The target is the DUF3343 domain-containing protein from Tissierellia bacterium.

Target sequence: MKTYIVTFFTISDALIGERAAKEMELDARLIPVPREISTGCGICLKMKTDAPEKFLETLKREDAEAQACLEWEEGME

Starting nanobody, numbered sequentially along the chain: QVQLQESGGGLVQAGGSLRLSCAVSGIPAGTYHLYWYRQAPGKQRELVAIIFRNGATRYADSAKGRFTISRDNTKNTVYLQMDNLKPEDTAVYYCNAIVGVSQYWGQGTQVTVSS

The two are predicted to dock like this:
């Protein structure tokens, strides 16, 4: 499994993303957006999965849109 | 059409240096994040270094202090300077450009470090 950061254009979409992740039983939580990333809102979803594309498909089904989906290694500096 | 082309790989003795290049076409400079990955035979692909769209950088522990990622926006090219190379750095190195949710991959360049 790998860690991903999903960013959103709006807080509304980020909240939809959190709900979708919970319904899919993903290991995921909302966090403040890391400083390296620019976004339309200040929160993003950090999730561990082997299939990030399934999450992105679920977002689209829920009428939400991810801004970016980035592989993220927690130990990197 | 988006294309990424790696270059600069080769055979080098331990302790030596190489500079990898990832030439990007089809997307404007400054609009993408760029990741360097490597994959050794029989191993999983691993992340080496990142340069974000805003210029911030991150390095894997294995690369920290030895590798430097940088960008030349006038050539739309991202570099990985690799110093003090070790045999365990032997791998195919790939660049991966990310724009939003889209990813673009290069073909890879072989780096071989002999003892």
């Amino acid at each position: 499994m790998k860690t991903y950061i999903v960013t959103f254009f709006t807080i509304s979409d980020a909240l939809i993303g959190e709900r979708a992740a919970k319904e899919m039983e993903l290991d995921a939580r909302l966090i403040p957006v890391p400083r390296e990333i620019s976004t339309g809102c200040g929160i993003c979803l950090k999730m561990k999965t082997d299939a990030p594309e399934k999450f992105l498909e679920t977002l689209k089904r829920e009428d939400a849109e991810a801004q970016a989906c980035l592989e993220w290694e927690e130990g990197m500096e | 059409q988006v294309q990424l082309q790696e270059s600069g790989g080769g055979l080098v003795q331990a302790g030596g240096s190489l500079r990898l290049s990832c030439a990007v076409s089809g997307i404007p400079a400054g609009t993408y994040h760029l990741y360097w990955y490597r994959q050794a035979p029989g191993k999983q692909r691993e992340l080496v270094a990142i340069i974000f769209r805003n210029g911030a950088t991150r390095y894997a522990d294995s690369a920290k202090g030895r590798f430097t990622i940088s960008r030349d926006n006038t050539k739309n090219t991202v570099y990985l300077q690799m110093d003090n190379l070790k045999p365990e750095d032997t791998a195919v190195y790939y660049c991966n450009a990310i724009v939003g949710v889209s990813q673009y991959w290069g073909q890879g360049t072989q780096v071989t470090v002999s003892s």

All structures and binding effects described here are computed, not measured.

## Trial 1

F52T+R58Q+Y59F is predicted to be severely damaging. In the starting design, which remains the parent, CDR2 residue Phe52 rests against target Glu36, Ile37 and Trp72. Binder Arg58 forms a salt bridge with target Glu36, and binder Tyr59 makes a main-chain hydrogen bond with target Glu77. The variant has no reliable binding mode, possibly because it gives up both an aromatic surface and a positive charge beside acidic loops.

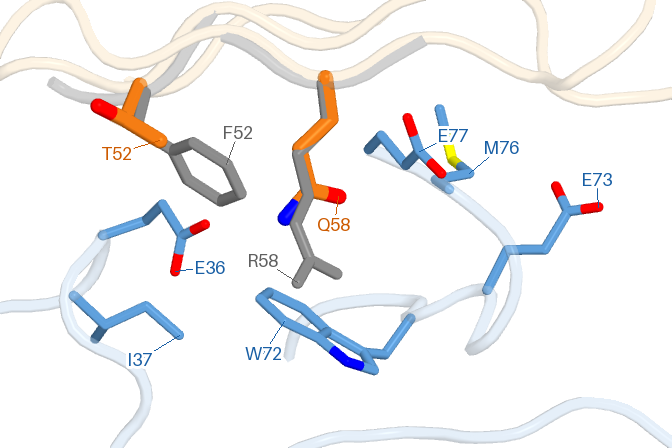
R58Q and F52T overlaid on the parent's pose near target Glu36, Ile37 and Trp72, with old side chains gray, new ones orange and target residues blue. Throughout, dashed lines are the polar contacts of just the one model drawn; some don't hold up in repeat predictions, and the text doesn't count them.

## Trial 2

H33L+F52R+T57K is expected to reduce affinity sharply. In the parent, CDR1 residue His33 lies against target Leu70, while CDR2 residue Thr57 only grazes target Glu77. The variant cannot be placed with confidence. Arginine may be a poor substitute for the binder's Phe52 ring beside target Ile37 and Trp72, although its effect is not isolated.

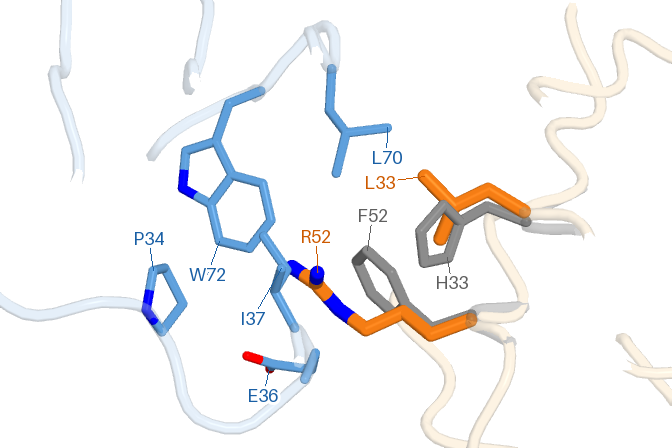
F52R and H33L superimposed on the parent's pose, with target Glu36, Ile37, Leu70 and Trp72.

## Trial 3

The N54K+G100P variant is expected to be a much weaker binder. In the parent, CDR2 residue Asn54 brushes target Arg35 and Glu36, and CDR3 residue Gly100 skims the target strand from Gln67 to Cys69. These marginal contacts do not explain why a defined binding mode is lost; proline may restrict the shape of CDR3.

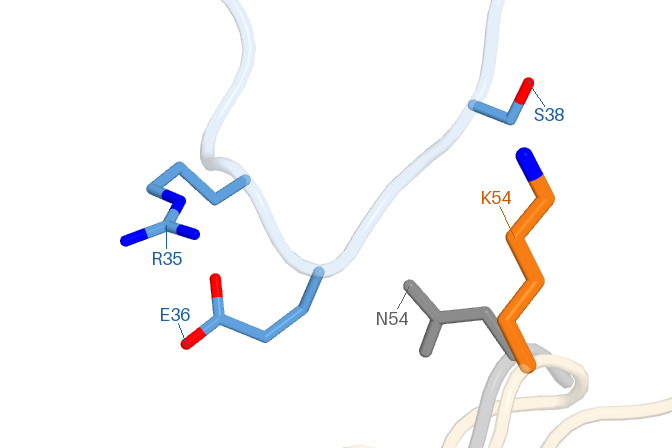
N54K laid onto the parent's pose beside target Arg35, Glu36 and Ser38.

## Trial 4

N54Q+Y59V is predicted to strengthen binding, and the variant becomes the parent. Binder Gln54 now sits against target Ser38, plausibly because the extra methylene extends the reach of its neutral amide. Binder Val59 only grazes target Met76 and Glu77, without the earlier main-chain hydrogen bond, while binder Arg58 gains a hydrogen bond to the backbone of target Glu73. Either change could be responsible.

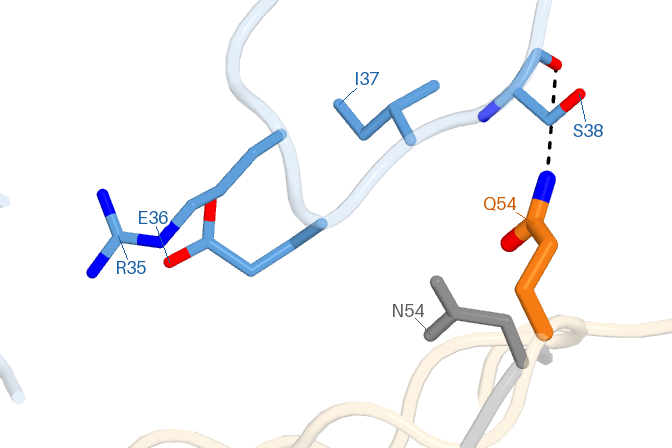
N54Q with target Arg35, Glu36, Ile37 and Ser38.

## Trial 5

Y35H+A56V is predicted to weaken binding greatly. CDR1 residue Tyr35 lies along target Glu71 and hydrogen-bonds to its backbone, and CDR2 residue Ala56 contacts target Glu36. No dependable complex emerges for the variant. The shorter histidine may fail to reproduce the tyrosine contacts, or the branched valine may crowd the target loop.

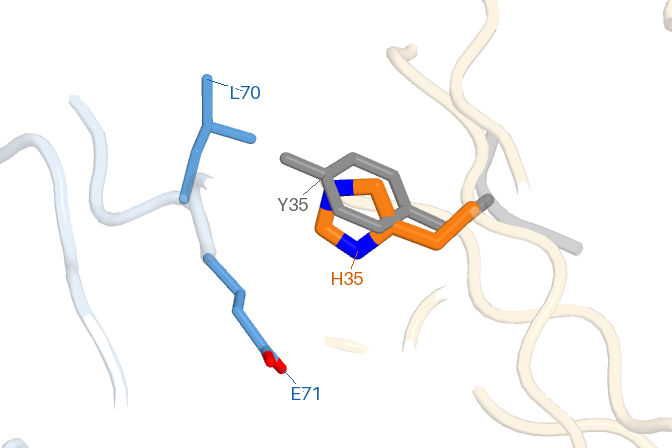
Y35H beside target Leu70 and Glu71.

## Trial 6

Combining Y35F+Q54Y is expected to reduce affinity substantially. Phenylalanine lacks the hydroxyl with which binder Tyr35 can bond to the backbone of target Glu71, and binder Tyr54 introduces a bulky ring where glutamine meets target Ser38. Either could explain why the variant has no well-defined position on the target.

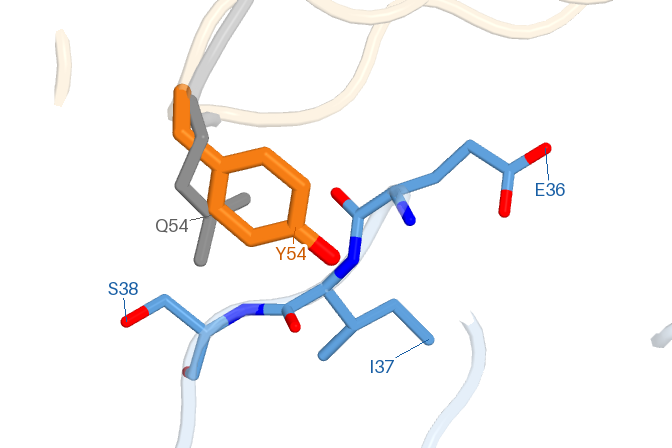
Q54Y overlaid on the parent's pose near target Glu36, Ile37 and Ser38.

## Trial 7

I50L+F52Y is predicted to be highly damaging. In the parent's CDR2, Ile50 contacts target Met76, and Phe52 nestles among target Glu36, Ile37 and Trp72. Both changes are chemically conservative, yet the variant's placement becomes uncertain, which suggests that this surface is sensitive to a shifted branch point, an added hydroxyl or both.

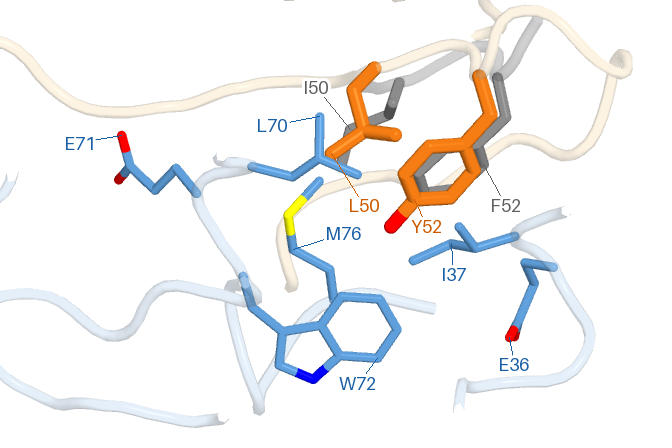
F52Y and I50L with target Glu36, Ile37, Trp72 and Met76.

## Trial 8

With V59M+G100S, the nanobody is expected to be a weaker binder. Binder Met59 makes the main-chain hydrogen bond with target Glu77, and binder Ser100 bonds to the backbone of target Gln67, where the parent residues make only glancing contact. Binder Arg58 also regains its salt bridge with target Glu36. These gains do not explain the outcome; one possibility is that CDR3 benefits from the backbone freedom of glycine.

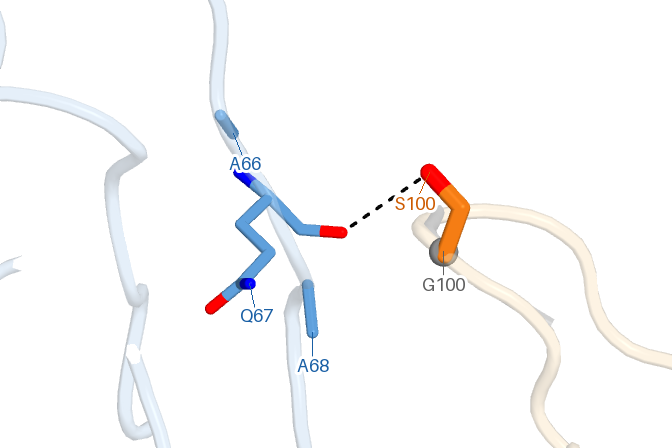
G100S next to target Ala66, Gln67 and Ala68.

## Trial 9

Y35L+F52L is predicted to weaken binding severely. Leucine replaces both the binder ring that lies on target Glu71 and the one that meets target Ile37 and Trp72, and no convincing binding mode remains. Leucine is hydrophobic but offers neither a flat face nor a hydroxyl, so hydrophobicity alone appears insufficient at one or both sites.

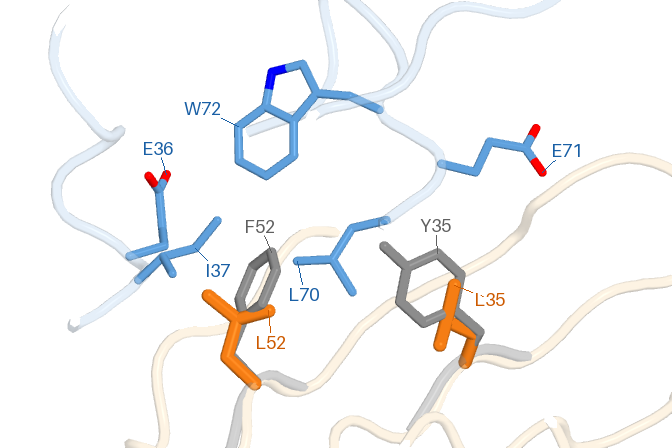
F52L and Y35L placed on the parent's pose, with target Ile37, Glu71 and Trp72.

## Trial 10

F52L+V59R+G100I is expected to reduce affinity greatly. The binder again loses its ring beside target Trp72, while arginine replaces a lightly engaged valine and isoleucine adds bulk near target Gln67 and Ala68. The variant cannot be positioned reliably. Any attraction between binder Arg59 and target Glu77 seems unable to compensate.

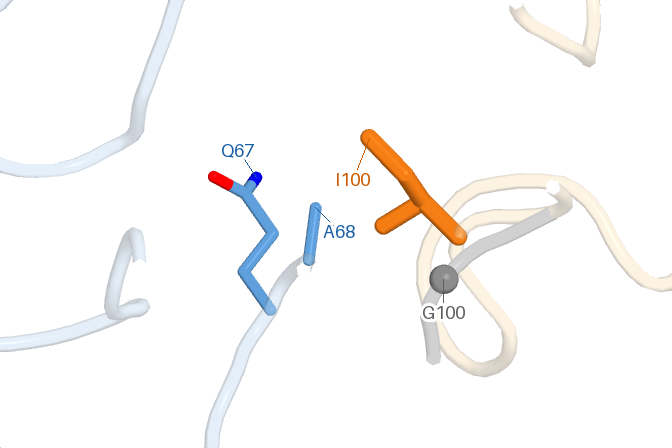
G100I superimposed on the parent's pose beside target Gln67 and Ala68.

## Trial 11

I98L+Q103R, both in CDR3, is predicted to be advantageous and is carried forward. Binder Leu98 keeps the contact that isoleucine makes with target Leu70. Binder Arg103 just reaches target Cys69, Leu70 and Glu71, whereas glutamine has no persistent contact. Elsewhere, binder Leu47 gains contact with target Glu71 and binder Phe52 with target Leu70, and binder Arg58 pairs with target Glu36. A better fit around target Leu70 and a positive charge near an acidic surface may both contribute.

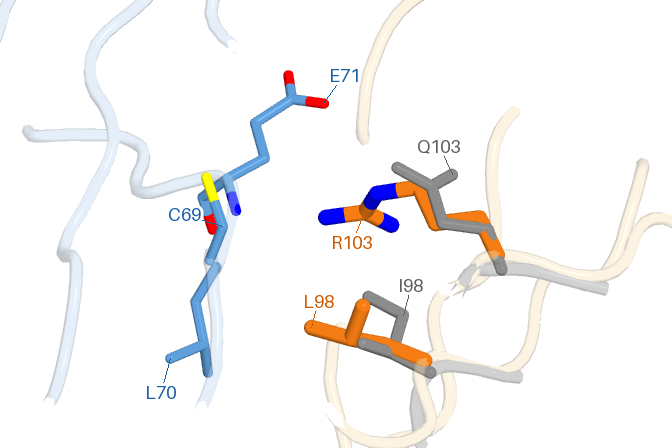
I98L and Q103R with target Cys69, Leu70 and Glu71.

## Trial 12

H33D+L98I is predicted to be strongly damaging. Binder Asp33 retains little of histidine's contact with target Leu70, although the restored binder Ile98 still rests there. Binder Phe52 loses target Leu70, binder Gln54 loses a contact with target Ile37, and binder Leu47 trades target Glu71 for Glu73. A carboxylate probably suits neither the nonpolar leucine nor its acidic surroundings, but the reversion may share the cost.

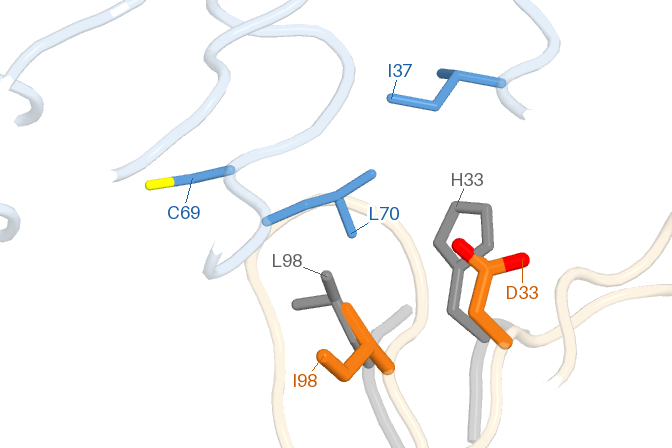
L98I and H33D around target Ile37, Cys69 and Leu70.

## Trial 13

Y35A+R103H is expected to reduce affinity. Binder Ala35 loses both the packing and the hydrogen bond with target Glu71, and binder His103 only brushes target Cys69. Packing also lapses between binder Tyr37 and target Glu71, and between binder Ile50 and target Met76, though binder Arg45 gains a backbone hydrogen bond to target Lys2. A complex is still predicted, so binder Tyr35 appears helpful but not indispensable in this parent.

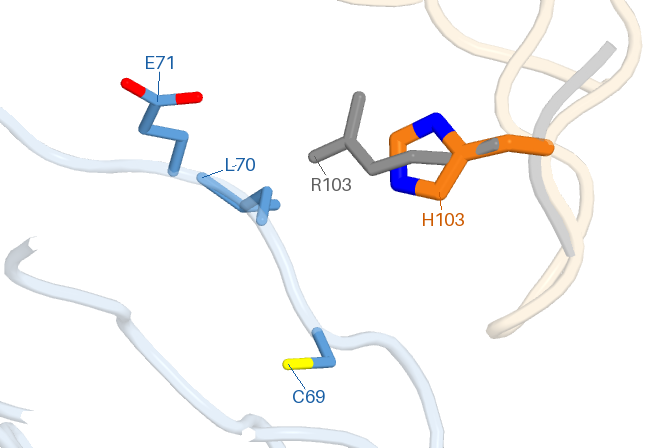
R103H near target Cys69, Leu70 and Glu71.

## Trial 14

L34M+I50V+R53L is expected to enhance affinity, giving a new parent. CDR1 position 34 has no lasting target contact before or after. In CDR2, the smaller Val50 only skims target Met76, and Leu53 gives up arginine's faint contact with target Ser38. The salt bridge between binder Arg58 and target Glu36 also disappears. The contacts do not account for the gain, which may arise from packing within the nanobody.

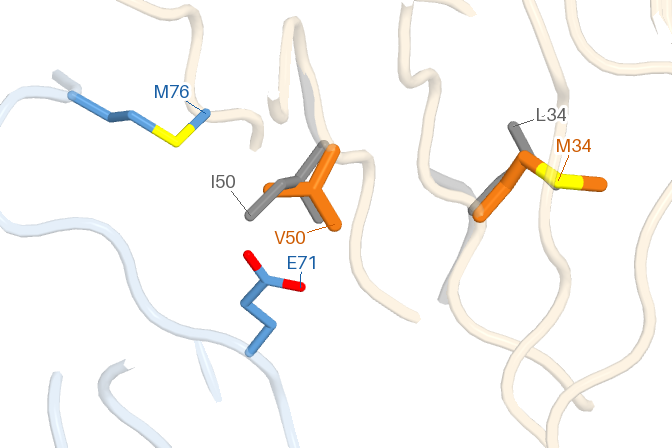
I50V and L34M, shown with target Glu71 and Met76.

## Trial 15

The L98F+R103K variant is expected to be a far weaker binder. Binder Phe98 still meets target Leu70, but binder Lys103 loses arginine's light contact with that strand. Framework residues Leu47 and Asp61 no longer rest against target Glu71 and Gly75, respectively. The larger ring may shift how the nanobody sits, although its effect cannot be separated from that of the lysine.

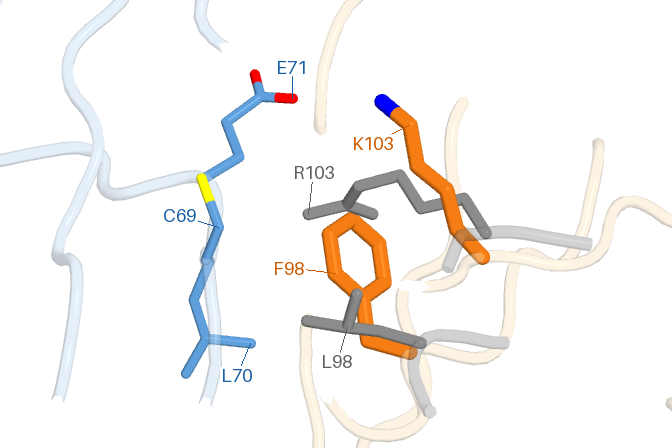
L98F and R103K beside target Cys69, Leu70 and Glu71.

## Trial 16

V59P+L98K is predicted to weaken binding drastically. In this parent, Val59 makes the main-chain hydrogen bond with target Glu77, and Leu98 lies against target Leu70. Proline has no backbone amide hydrogen to donate, and lysine brings a charge to a nonpolar contact. Either could explain the absence of a reliable binding mode.

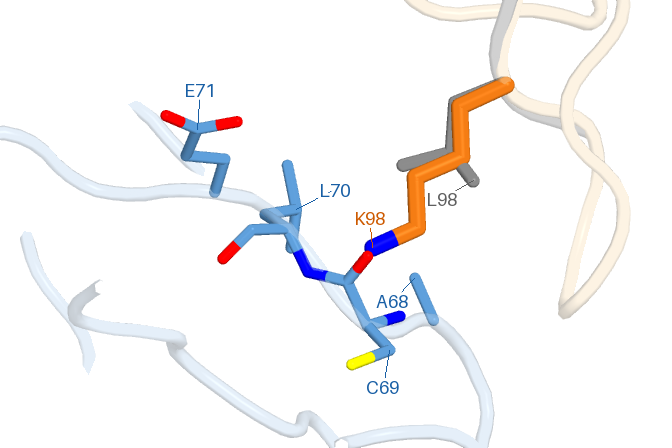
L98K laid onto the parent's pose along target Ala68 to Glu71.

## Trial 17

F52Y+V59L is predicted to be damaging. Binder Tyr52 keeps the ring contacts with target Glu36, Ile37, Leu70 and Trp72, and binder Leu59 keeps the main-chain bond with target Glu77. The losses lie elsewhere: binder Leu47 and Gln54 stop resting on target Glu71 and Ser38, respectively, and binder Asp61 loses its backbone bond with target Gly75. Accommodating the larger side chains may disturb these other contacts.

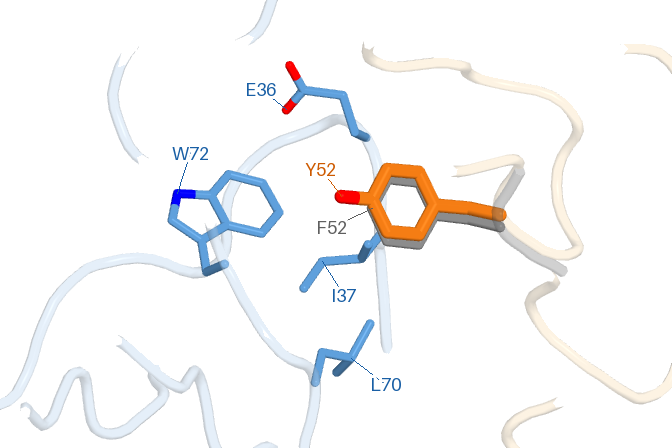
F52Y among target Glu36, Ile37, Leu70 and Trp72.

## Trial 18

F52I+R58W is expected to reduce affinity steeply. In the parent, Arg58 stretches along target Trp72, Met76 and Glu77 and hydrogen-bonds to the backbones of target Glu73 and Met76. A rigid, neutral tryptophan is unlikely to reproduce this arrangement, and isoleucine removes the ring at binder position 52. The variant adopts no clear orientation on the target.

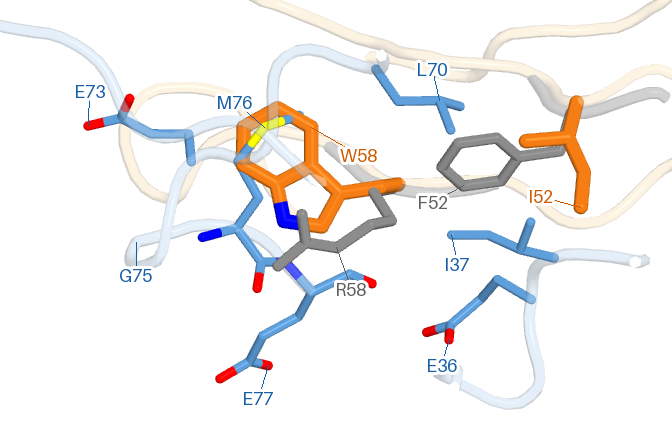
R58W and F52I overlaid on the parent's pose, with target Glu36, Ile37, Glu73, Met76 and Glu77.

## Final design and target preferences

The best design is that of trial 14, carrying L34M+I50V+R53L+N54Q+Y59V+I98L+Q103R. It is expected to be a much stronger binder than the starting nanobody, and its interface is predicted with confidence.

Final sequence: QVQLQESGGGLVQAGGSLRLSCAVSGIPAGTYHMYWYRQAPGKQRELVAVIFLQGATRVADSAKGRFTISRDNTKNTVYLQMDNLKPEDTAVYYCNALVGVSRYWGQGTQVTVSS

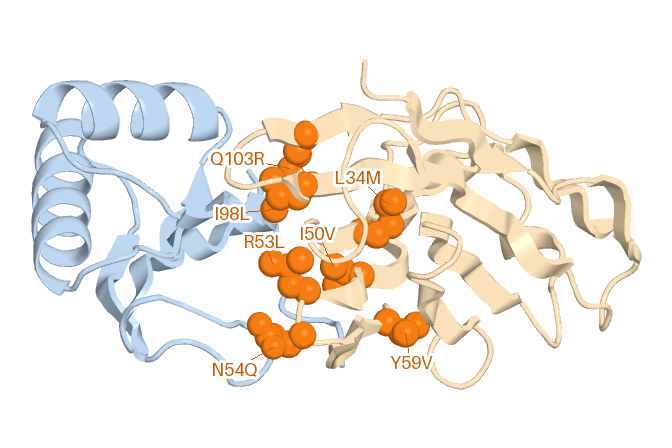
The whole final complex, with the target pale blue, the binder pale orange and side chains that differ from the start as orange spheres.

The modelled interface centres on the target strand ending in Leu70 and Glu71, the acidic tail that follows, and the loop from Glu36 to Ser38. Because every trial combines changes, preferences at single positions are inferences.

Around target Leu70, the predictions favor binder His33, Leu98 and Phe52, whose unsubstituted ring also reaches target Ile37 and Trp72. Binder Val101 adds nonpolar contact with target Leu56 and Ala68. At target Glu71, they favor a tyrosine at binder position 35 that both packs and hydrogen-bonds, supported by framework Tyr37 and Leu47.

Along the target's tail, they favor binder Arg58, which bonds to the backbone even without its salt bridge to target Glu36. Binder Val59 and Asp61 contribute main-chain hydrogen bonds, and binder Lys64 pairs with target Glu77. At the edges, the favored binder residues are a neutral Gln54, a small Ala56, a flexible Gly100 and a positive Arg103.

The predictions disfavor combinations that replace binder Phe52, Tyr35, Arg58 or Gly100, place aspartate at binder position 33, or put lysine or a bulky ring at binder position 98. Extra hydrogen bonds alone do not ensure stronger predicted binding.